User: This is the target, a DUF4160 domain-containing protein from Gammaproteobacteria: MPTVLRLDGYKFFFYSDEGDPREPPHIHVFKAGAEAKFWLVPEVQLARNDGFDAKSLRNITTLVVKHRKTLEEAWYDYFA
And this is the starting minibinder: SFSFSFSDDEDDDTLRELLRVAQNIYRNFLDDIRRRGDGDGDREEARRFMEEFQDFYQDIKRAMEDDDG

This is the structural model for those sequences.
Amino acid sequence: MPTVLRLDGYKFFFYSDEGDPREPPHIHVFKAGAEAKFWLVPEVQLARNDGFDAKSLRNITTLVVKHRKTLEEAWYDYFA
Amino acid sequence: SFSFSFSDDEDDDTLRELLRVAQNIYRNFLDDIRRRGDGDGDREEARRFMEEFQDFYQDIKRAMEDDDG
């Protein structure tokens, strides 16, 4: 389960075998027992939120958008 | 509280993408609440969510306006 970034106590990572093997590029975010999933392509989009409140989602969204290229490149590197 | 600087580190394309994503999350949250239709704690939770994301939206717009100057 590779970690891509750690920022502000959030862990940004992939699951190696979660779901079907050819999902579009995405990233999981974890902190303090809460988890969210964002699609990265064709645009950043929240896919799932399990336990993050609105303030956390705001912060996470900002981080995902700011680091989108890094997250996307890591996904392609990992998936390939 | 969090502290981030939109006008110092972010270009217009990044701010526009952030605005679009924030609006999409806000719209989807409202649609989800309306589909459920349950009035327990959902209305207070929805109000707090809307207030936070309206503040977020205003912060982004403010950062975009500073770029125009």
């Amino acid at each position: 389960m590779p970690t891509v970034l750690r920022l502000d106590g959030y862990k940004f990572f992939f699951y190696s075998d979660e779901g079907d093997p050819r999902e579009p590029p995405h990233i999981h975010v974890f902190k303090a027992g809460a988890e969210a999933k964002f699609w990265l392509v064709p645009e950043v989009q929240l896919a799932r939120n399990d336990g993050f409140d609105a303030k956390s989602l705001r912060n996470i969204t900002t981080l995902v958008v700011k680091h989108r290229k890094t997250l996307e490149e890591a996904w392609y590197d990992y998936f390939a | 509280s969090f502290s981030f600087s939109f006008s110092d580190d972010e270009d217009d394309d990044t701010l526009r993408e952030l605005l679009r994503v924030a609006q999409n999350i806000y719209r989807n949250f409202l649609d989800d609440i309306r589909r459920r239709g349950d009035g327990d704690g959902d209305r207070e939770e929805a109000r707090r969510f809307m207030e936070e994301f309206q503040d977020f939206y205003q912060d982004i717009k403010r950062a975009m306006e500073d770029d125009d100057g």
How does it sit?

Advisor: Every structure and outcome here is computed, not measured. The binder's second helix lays L18, V21 and I25 across target V44, L46, T61, T62 and V65, while binder E17 and R20 form salt bridges with target R68 and E43. Its third helix gathers F49, E52, F53, F56 and D59 around target A54, K55 and R58. Binder F2, in the first helix, touches target N59, and loop residue E10 pairs with target K66.

User: Taking that as the parent sequence, what do E17→K and L18→R do?

Advisor: They are predicted to weaken binding greatly, leaving no reliable pose. Lysine would face target R68 with like charge, and arginine puts charge where leucine covers target T61, T62 and V65. Either could be responsible.

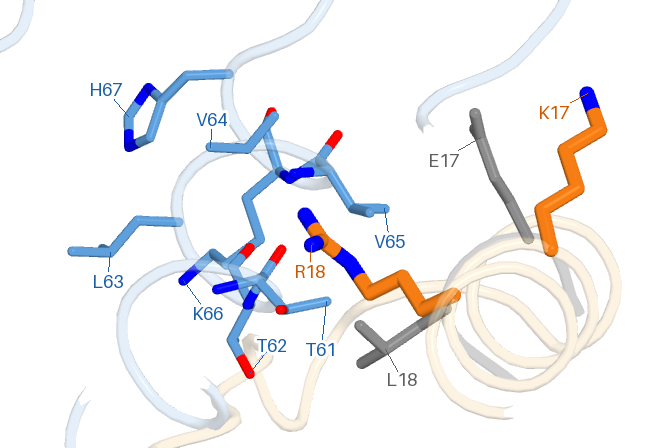
L18→R and E17→K overlaid on the parent pose near target T61, T62 and V65, with old side chains gray, new ones orange and target residues blue. Dashes in these pictures mark polar contacts in a single prediction; the text goes by what most predictions agree on, which may be fewer bonds.

User: What about F2→I, I25→R, F56→M and D59→R?

Advisor: Computed binding drops sharply, and placement becomes uncertain. Plausibly, arginine suits neither position 25, against hydrophobic target L46, nor position 59, where aspartate pairs with target R58.

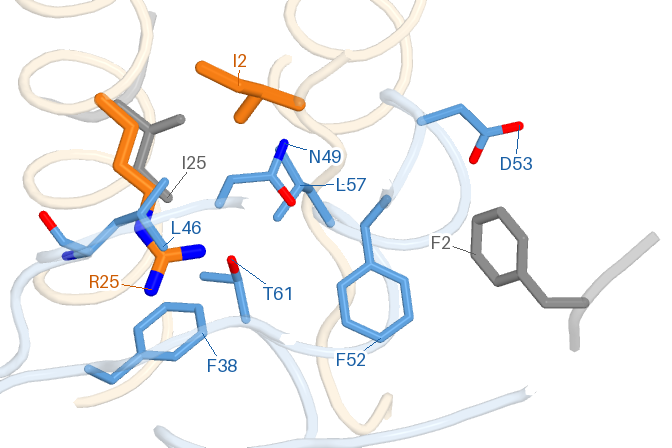
I25→R and F2→I overlaid near target F38, L46, L57 and T61.

User: And E17→D, R20→P, N24→G and F53→L?

Advisor: This variant is inferior by the score. Binder positions 17 and 20 lose their salt bridges, E52 lets go of target R58, and leucine only grazes target A54. Proline and glycine may also unsettle the second helix, despite a new hydrogen bond from binder N28 to target L46.

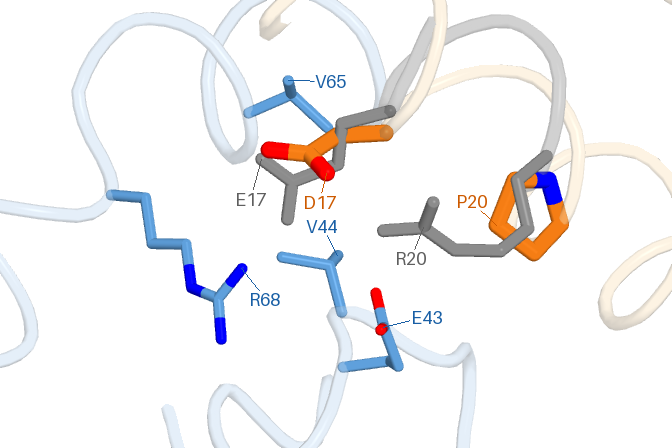
E17→D and R20→P beside target E43, V44, V65 and R68.

User: How do F2→H, F49→R and E52→Y fare?

Advisor: They are predicted to be very harmful, with no dependable pose. Tyrosine cannot replace the salt bridge to target R58, and arginine brings positive charge to target A54, in an already basic helix.

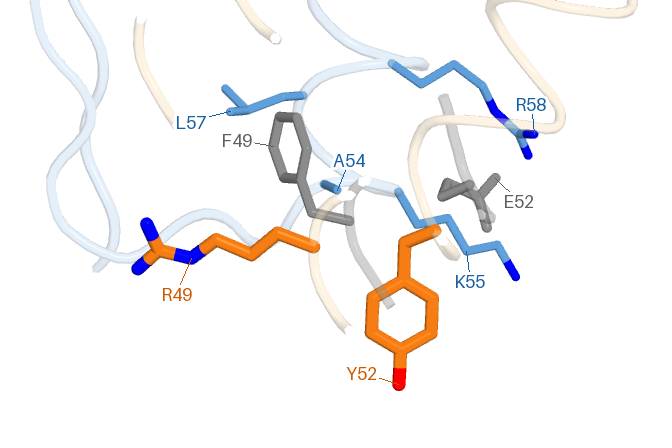
E52→Y and F49→R near target A54, K55, L57 and R58.

User: Suppose the step is E52→A with F53→A.

Advisor: It is predicted to bind far worse, and no clear pose emerges. Both original side chains rest on target A54 and R58; alanines probably supply too little surface, and they carry no charge.

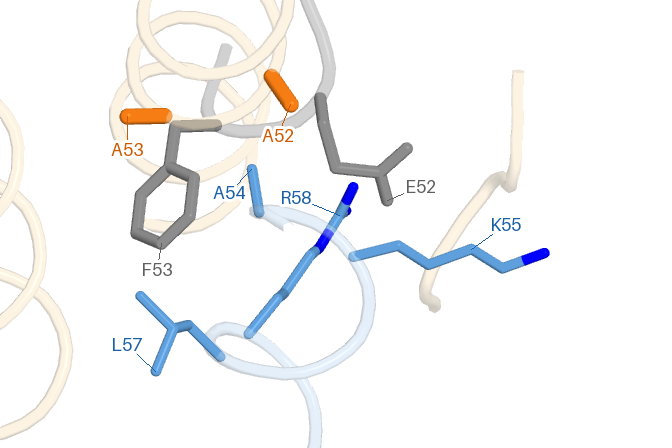
E52→A and F53→A near target A54 and R58.

User: What happens with E17→K and F56→Y?

Advisor: Computed binding falls steeply, without a trustworthy pose. The charge reversal opposite target R68 is again a suspect, though the hydroxyl added to the ring lying on target R58 may matter too.

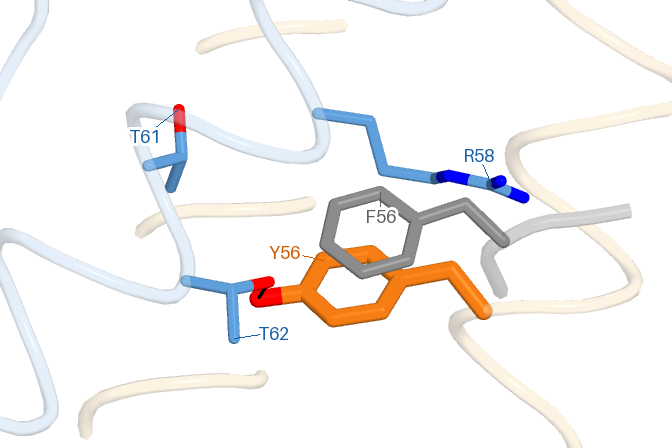
F56→Y near target R58, T61 and T62.

User: And E10→D, E17→T, V21→A and F56→I?

Advisor: The set is far inferior by the score, and its position is unresolved. Threonine gives up the charge facing target R68, while alanine offers less to target V44 and T61. Neither effect is isolated.

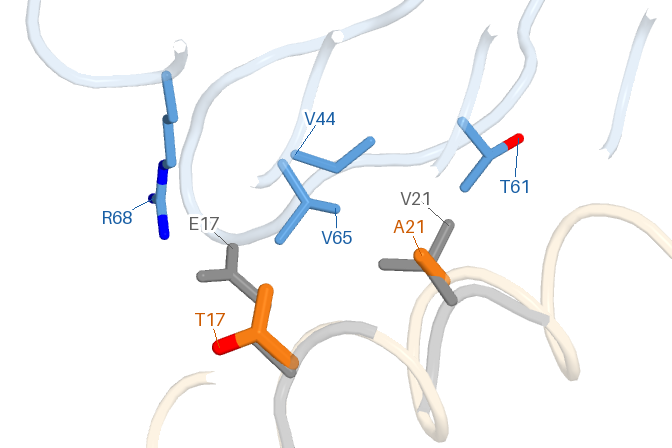
V21→A and E17→T near target V44, T61, V65 and R68.

User: What of F49→Y, E52→D and F56→L?

Advisor: They are predicted to weaken binding severely, and the pose is unreliable. Aspartate keeps the charge but may not reach target R58, leucine removes a flat ring from that arginine, and tyrosine adds polarity near target A54.

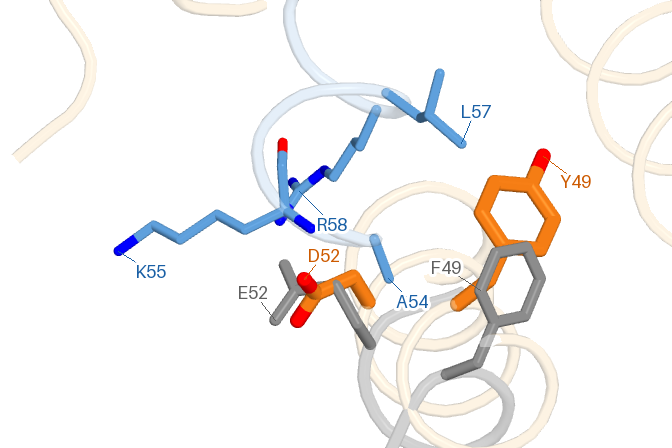
E52→D and F49→Y near target A54, K55 and R58.

User: How about L18→H with D59→Q?

Advisor: Computed binding goes far down, with no settled placement. Histidine is more polar than the leucine against target V65, and neutral glutamine cannot form a salt bridge with target R58.

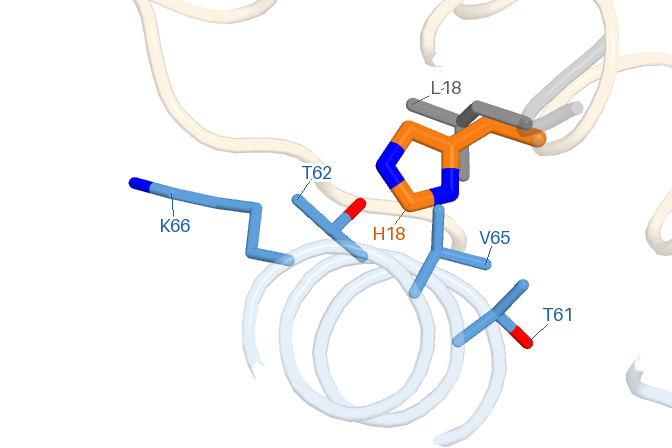
L18→H overlaid near target T61, T62, V65 and K66.

User: What do F4→Y, E52→R and F53→H give?

Advisor: A design predicted to bind worse. The binder shifts, and tyrosine in its first helix reaches target L7 and H67. Positions 52 and 53 leave target R58 and merely brush A54, a loss that probably outweighs the new contacts.

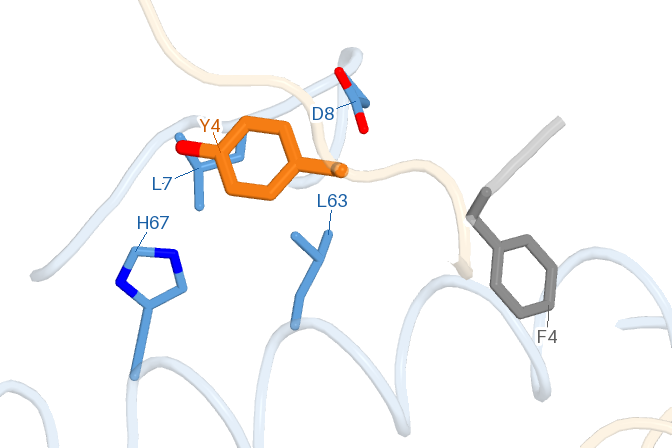
F4→Y near target L7 and H67, with the parent laid onto the new pose.

User: And L18→P, F49→W and F53→Y?

Advisor: They are predicted to be harmful. Tryptophan spreads across target A54, L57 and R58, but the pose moves, and neither proline nor tyrosine keeps steady contact. Proline may distort the second helix, whose E17 and V21 also lose packing.

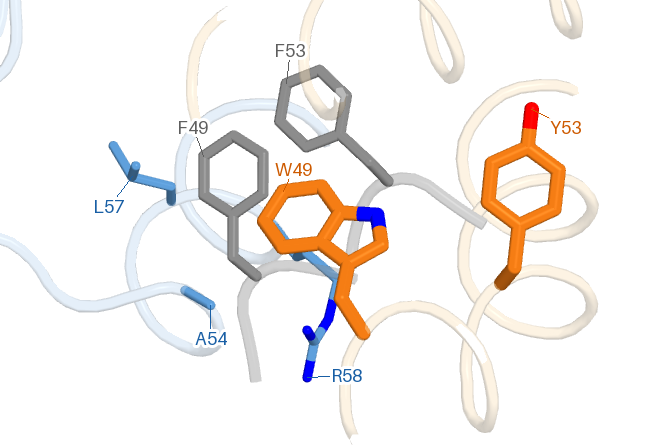
F49→W and F53→Y by target A54, L57 and R58, with the parent laid onto the new pose.

User: What follows from F2→M, L18→I, N24→L and I25→L?

Advisor: The result is much inferior by the score, with no credible pose. Three swaps stay hydrophobic, and N24 only skims target Q45 in the parent, so the contacts offer no clear explanation.

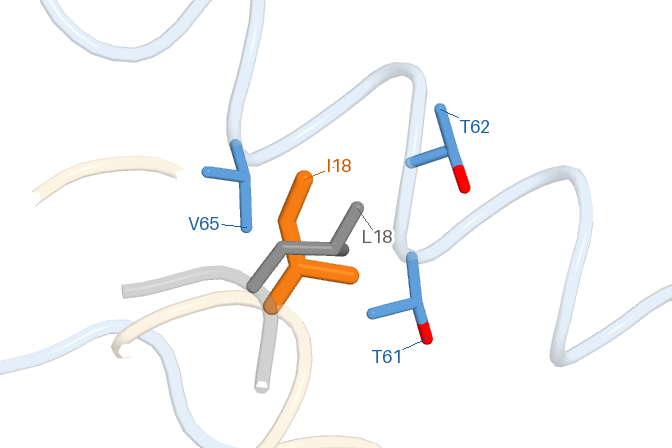
L18→I near target T61, T62 and V65.

User: How about F4→N, E10→A, I25→V and F56→H?

Advisor: Computed binding goes down. In a shifted pose, valine trades target T61 for L57, and histidine stays on target R58 while hydrogen bonding to T62. However, alanine loses the salt bridge to target K66, and binder F2, L18 and E52 shed contacts. The parent sequence is still the starting one.

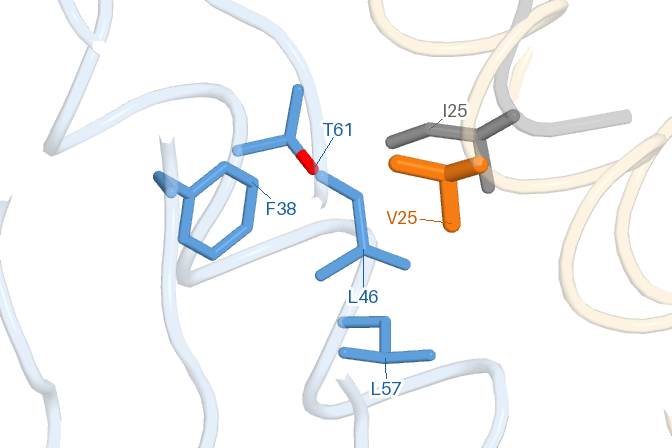
I25→V among target F38, L46, L57 and T61.

User: What about F4→Q and D11→T?

Advisor: They are predicted to strengthen binding, and both enter the parent sequence. The contacts don't show why: F4 only grazes target R58, neither glutamine nor the loop threonine steadily touches the target, and binder F2 loses its packing on target N59.

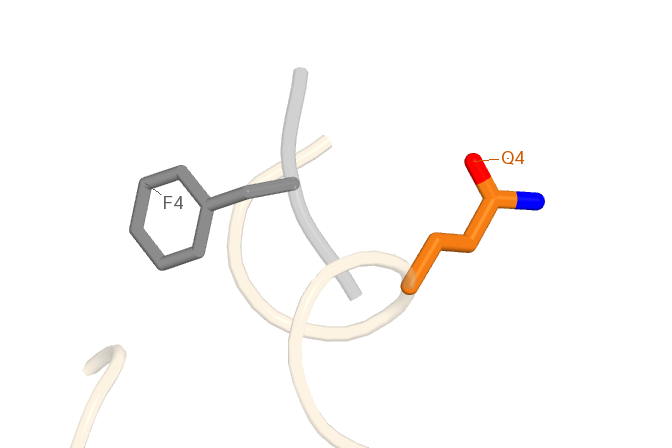
F4→Q, with the earlier binder laid onto the new pose and no target residue close enough to draw.

User: From there, F2→L, E17→L and E52→R?

Advisor: The variant is predicted to bind much worse and has no convincing pose, so the parent stands. The salt bridges to target R68 and R58 both lose their acids, and the new arginine would probably repel R58.

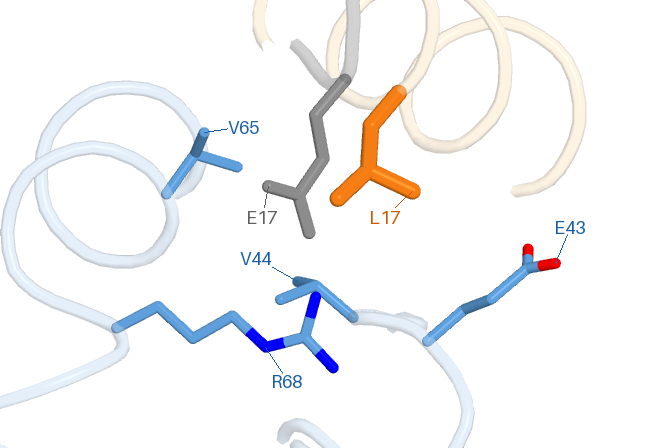
E17→L overlaid near target E43, V44, V65 and R68.

User: And E10→I, I25→V, Y26→E and G39→S?

Advisor: These are predicted to be helpful, and all are carried forward. Only valine steadily touches the target, again keeping L46 and exchanging T61 for L57. Binder F29 also reaches target L57, N28 hydrogen bonds to target L46's backbone, and E52 adds a salt bridge to target K55. The smaller side chain may let the helix settle closer, but I25→V also appears in an inferior variant, so the credit stays with the group.

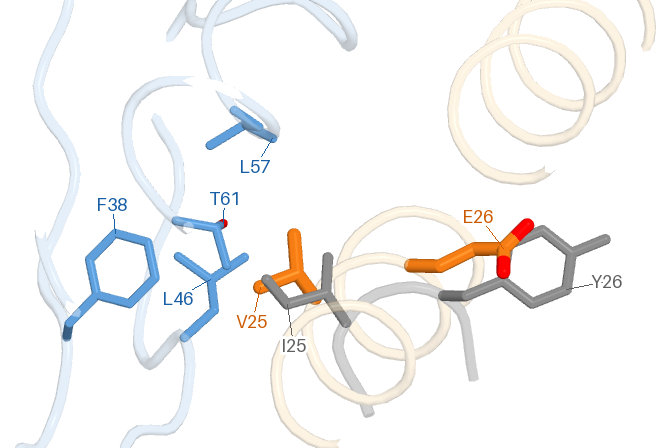
I25→V and Y26→E near target F38, L46, L57 and T61.

User: What do S5→N, L18→I and D67→R do?

Advisor: Computed binding goes up, and they join the parent sequence. Isoleucine keeps target T62 and V65 but releases T61, which binder F56 now touches. Asparagine, in the first helix, brushes target N59 and T62, while arginine, in the third, makes no steady contact. The gain can't be assigned to one mutation, though L18→I is evidently tolerated here.

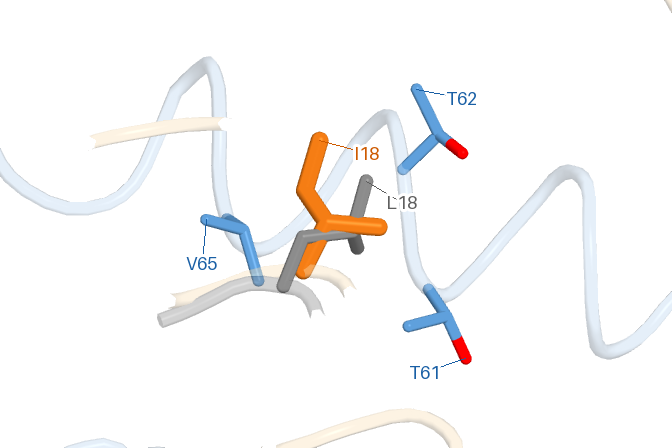
L18→I beside target T61, T62 and V65.

User: Which design is best overall?

Advisor: This one, far superior to the start by the score, with a confidently modelled interface: SFSQNFSDDITDDTLREILRVAQNVERNFLDDIRRRGDSDGDREEARRFMEEFQDFYQDIKRAMEDRDG

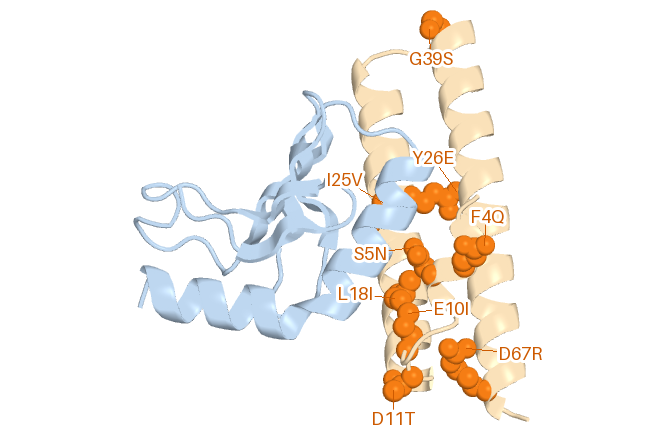
The final complex, with the target pale blue, the binder pale orange and side chains that differ from the start as orange spheres.

User: So what does this target want from a binder?

Advisor: The predictions favor a hydrophobic center edged with complementary charges. On the binder's second helix, that means compact aliphatic side chains at 18, 21 and 25, covering target F38, V44, L46, L57, T61, T62 and V65. Beside them, F29 meets target L57 and N24 hydrogen bonds to the backbone of target L46. On the third helix, phenylalanines at 49, 53 and 56 cover target A54, L57, R58 and T61.

The favored charges are binder E17 opposite target R68, R20 opposite target E43, E52 opposite target K55 and R58, and D59 also opposite R58. The acid at binder position 10 appears dispensable.

The predictions argue against reversing, removing or shortening the glutamates at 17 and 52, replacing the third helix's interface phenylalanines, putting charged or polar groups at 18 or 25, and introducing proline into the second helix. Because mutations always come in groups here, these are patterns across variants rather than isolated effects.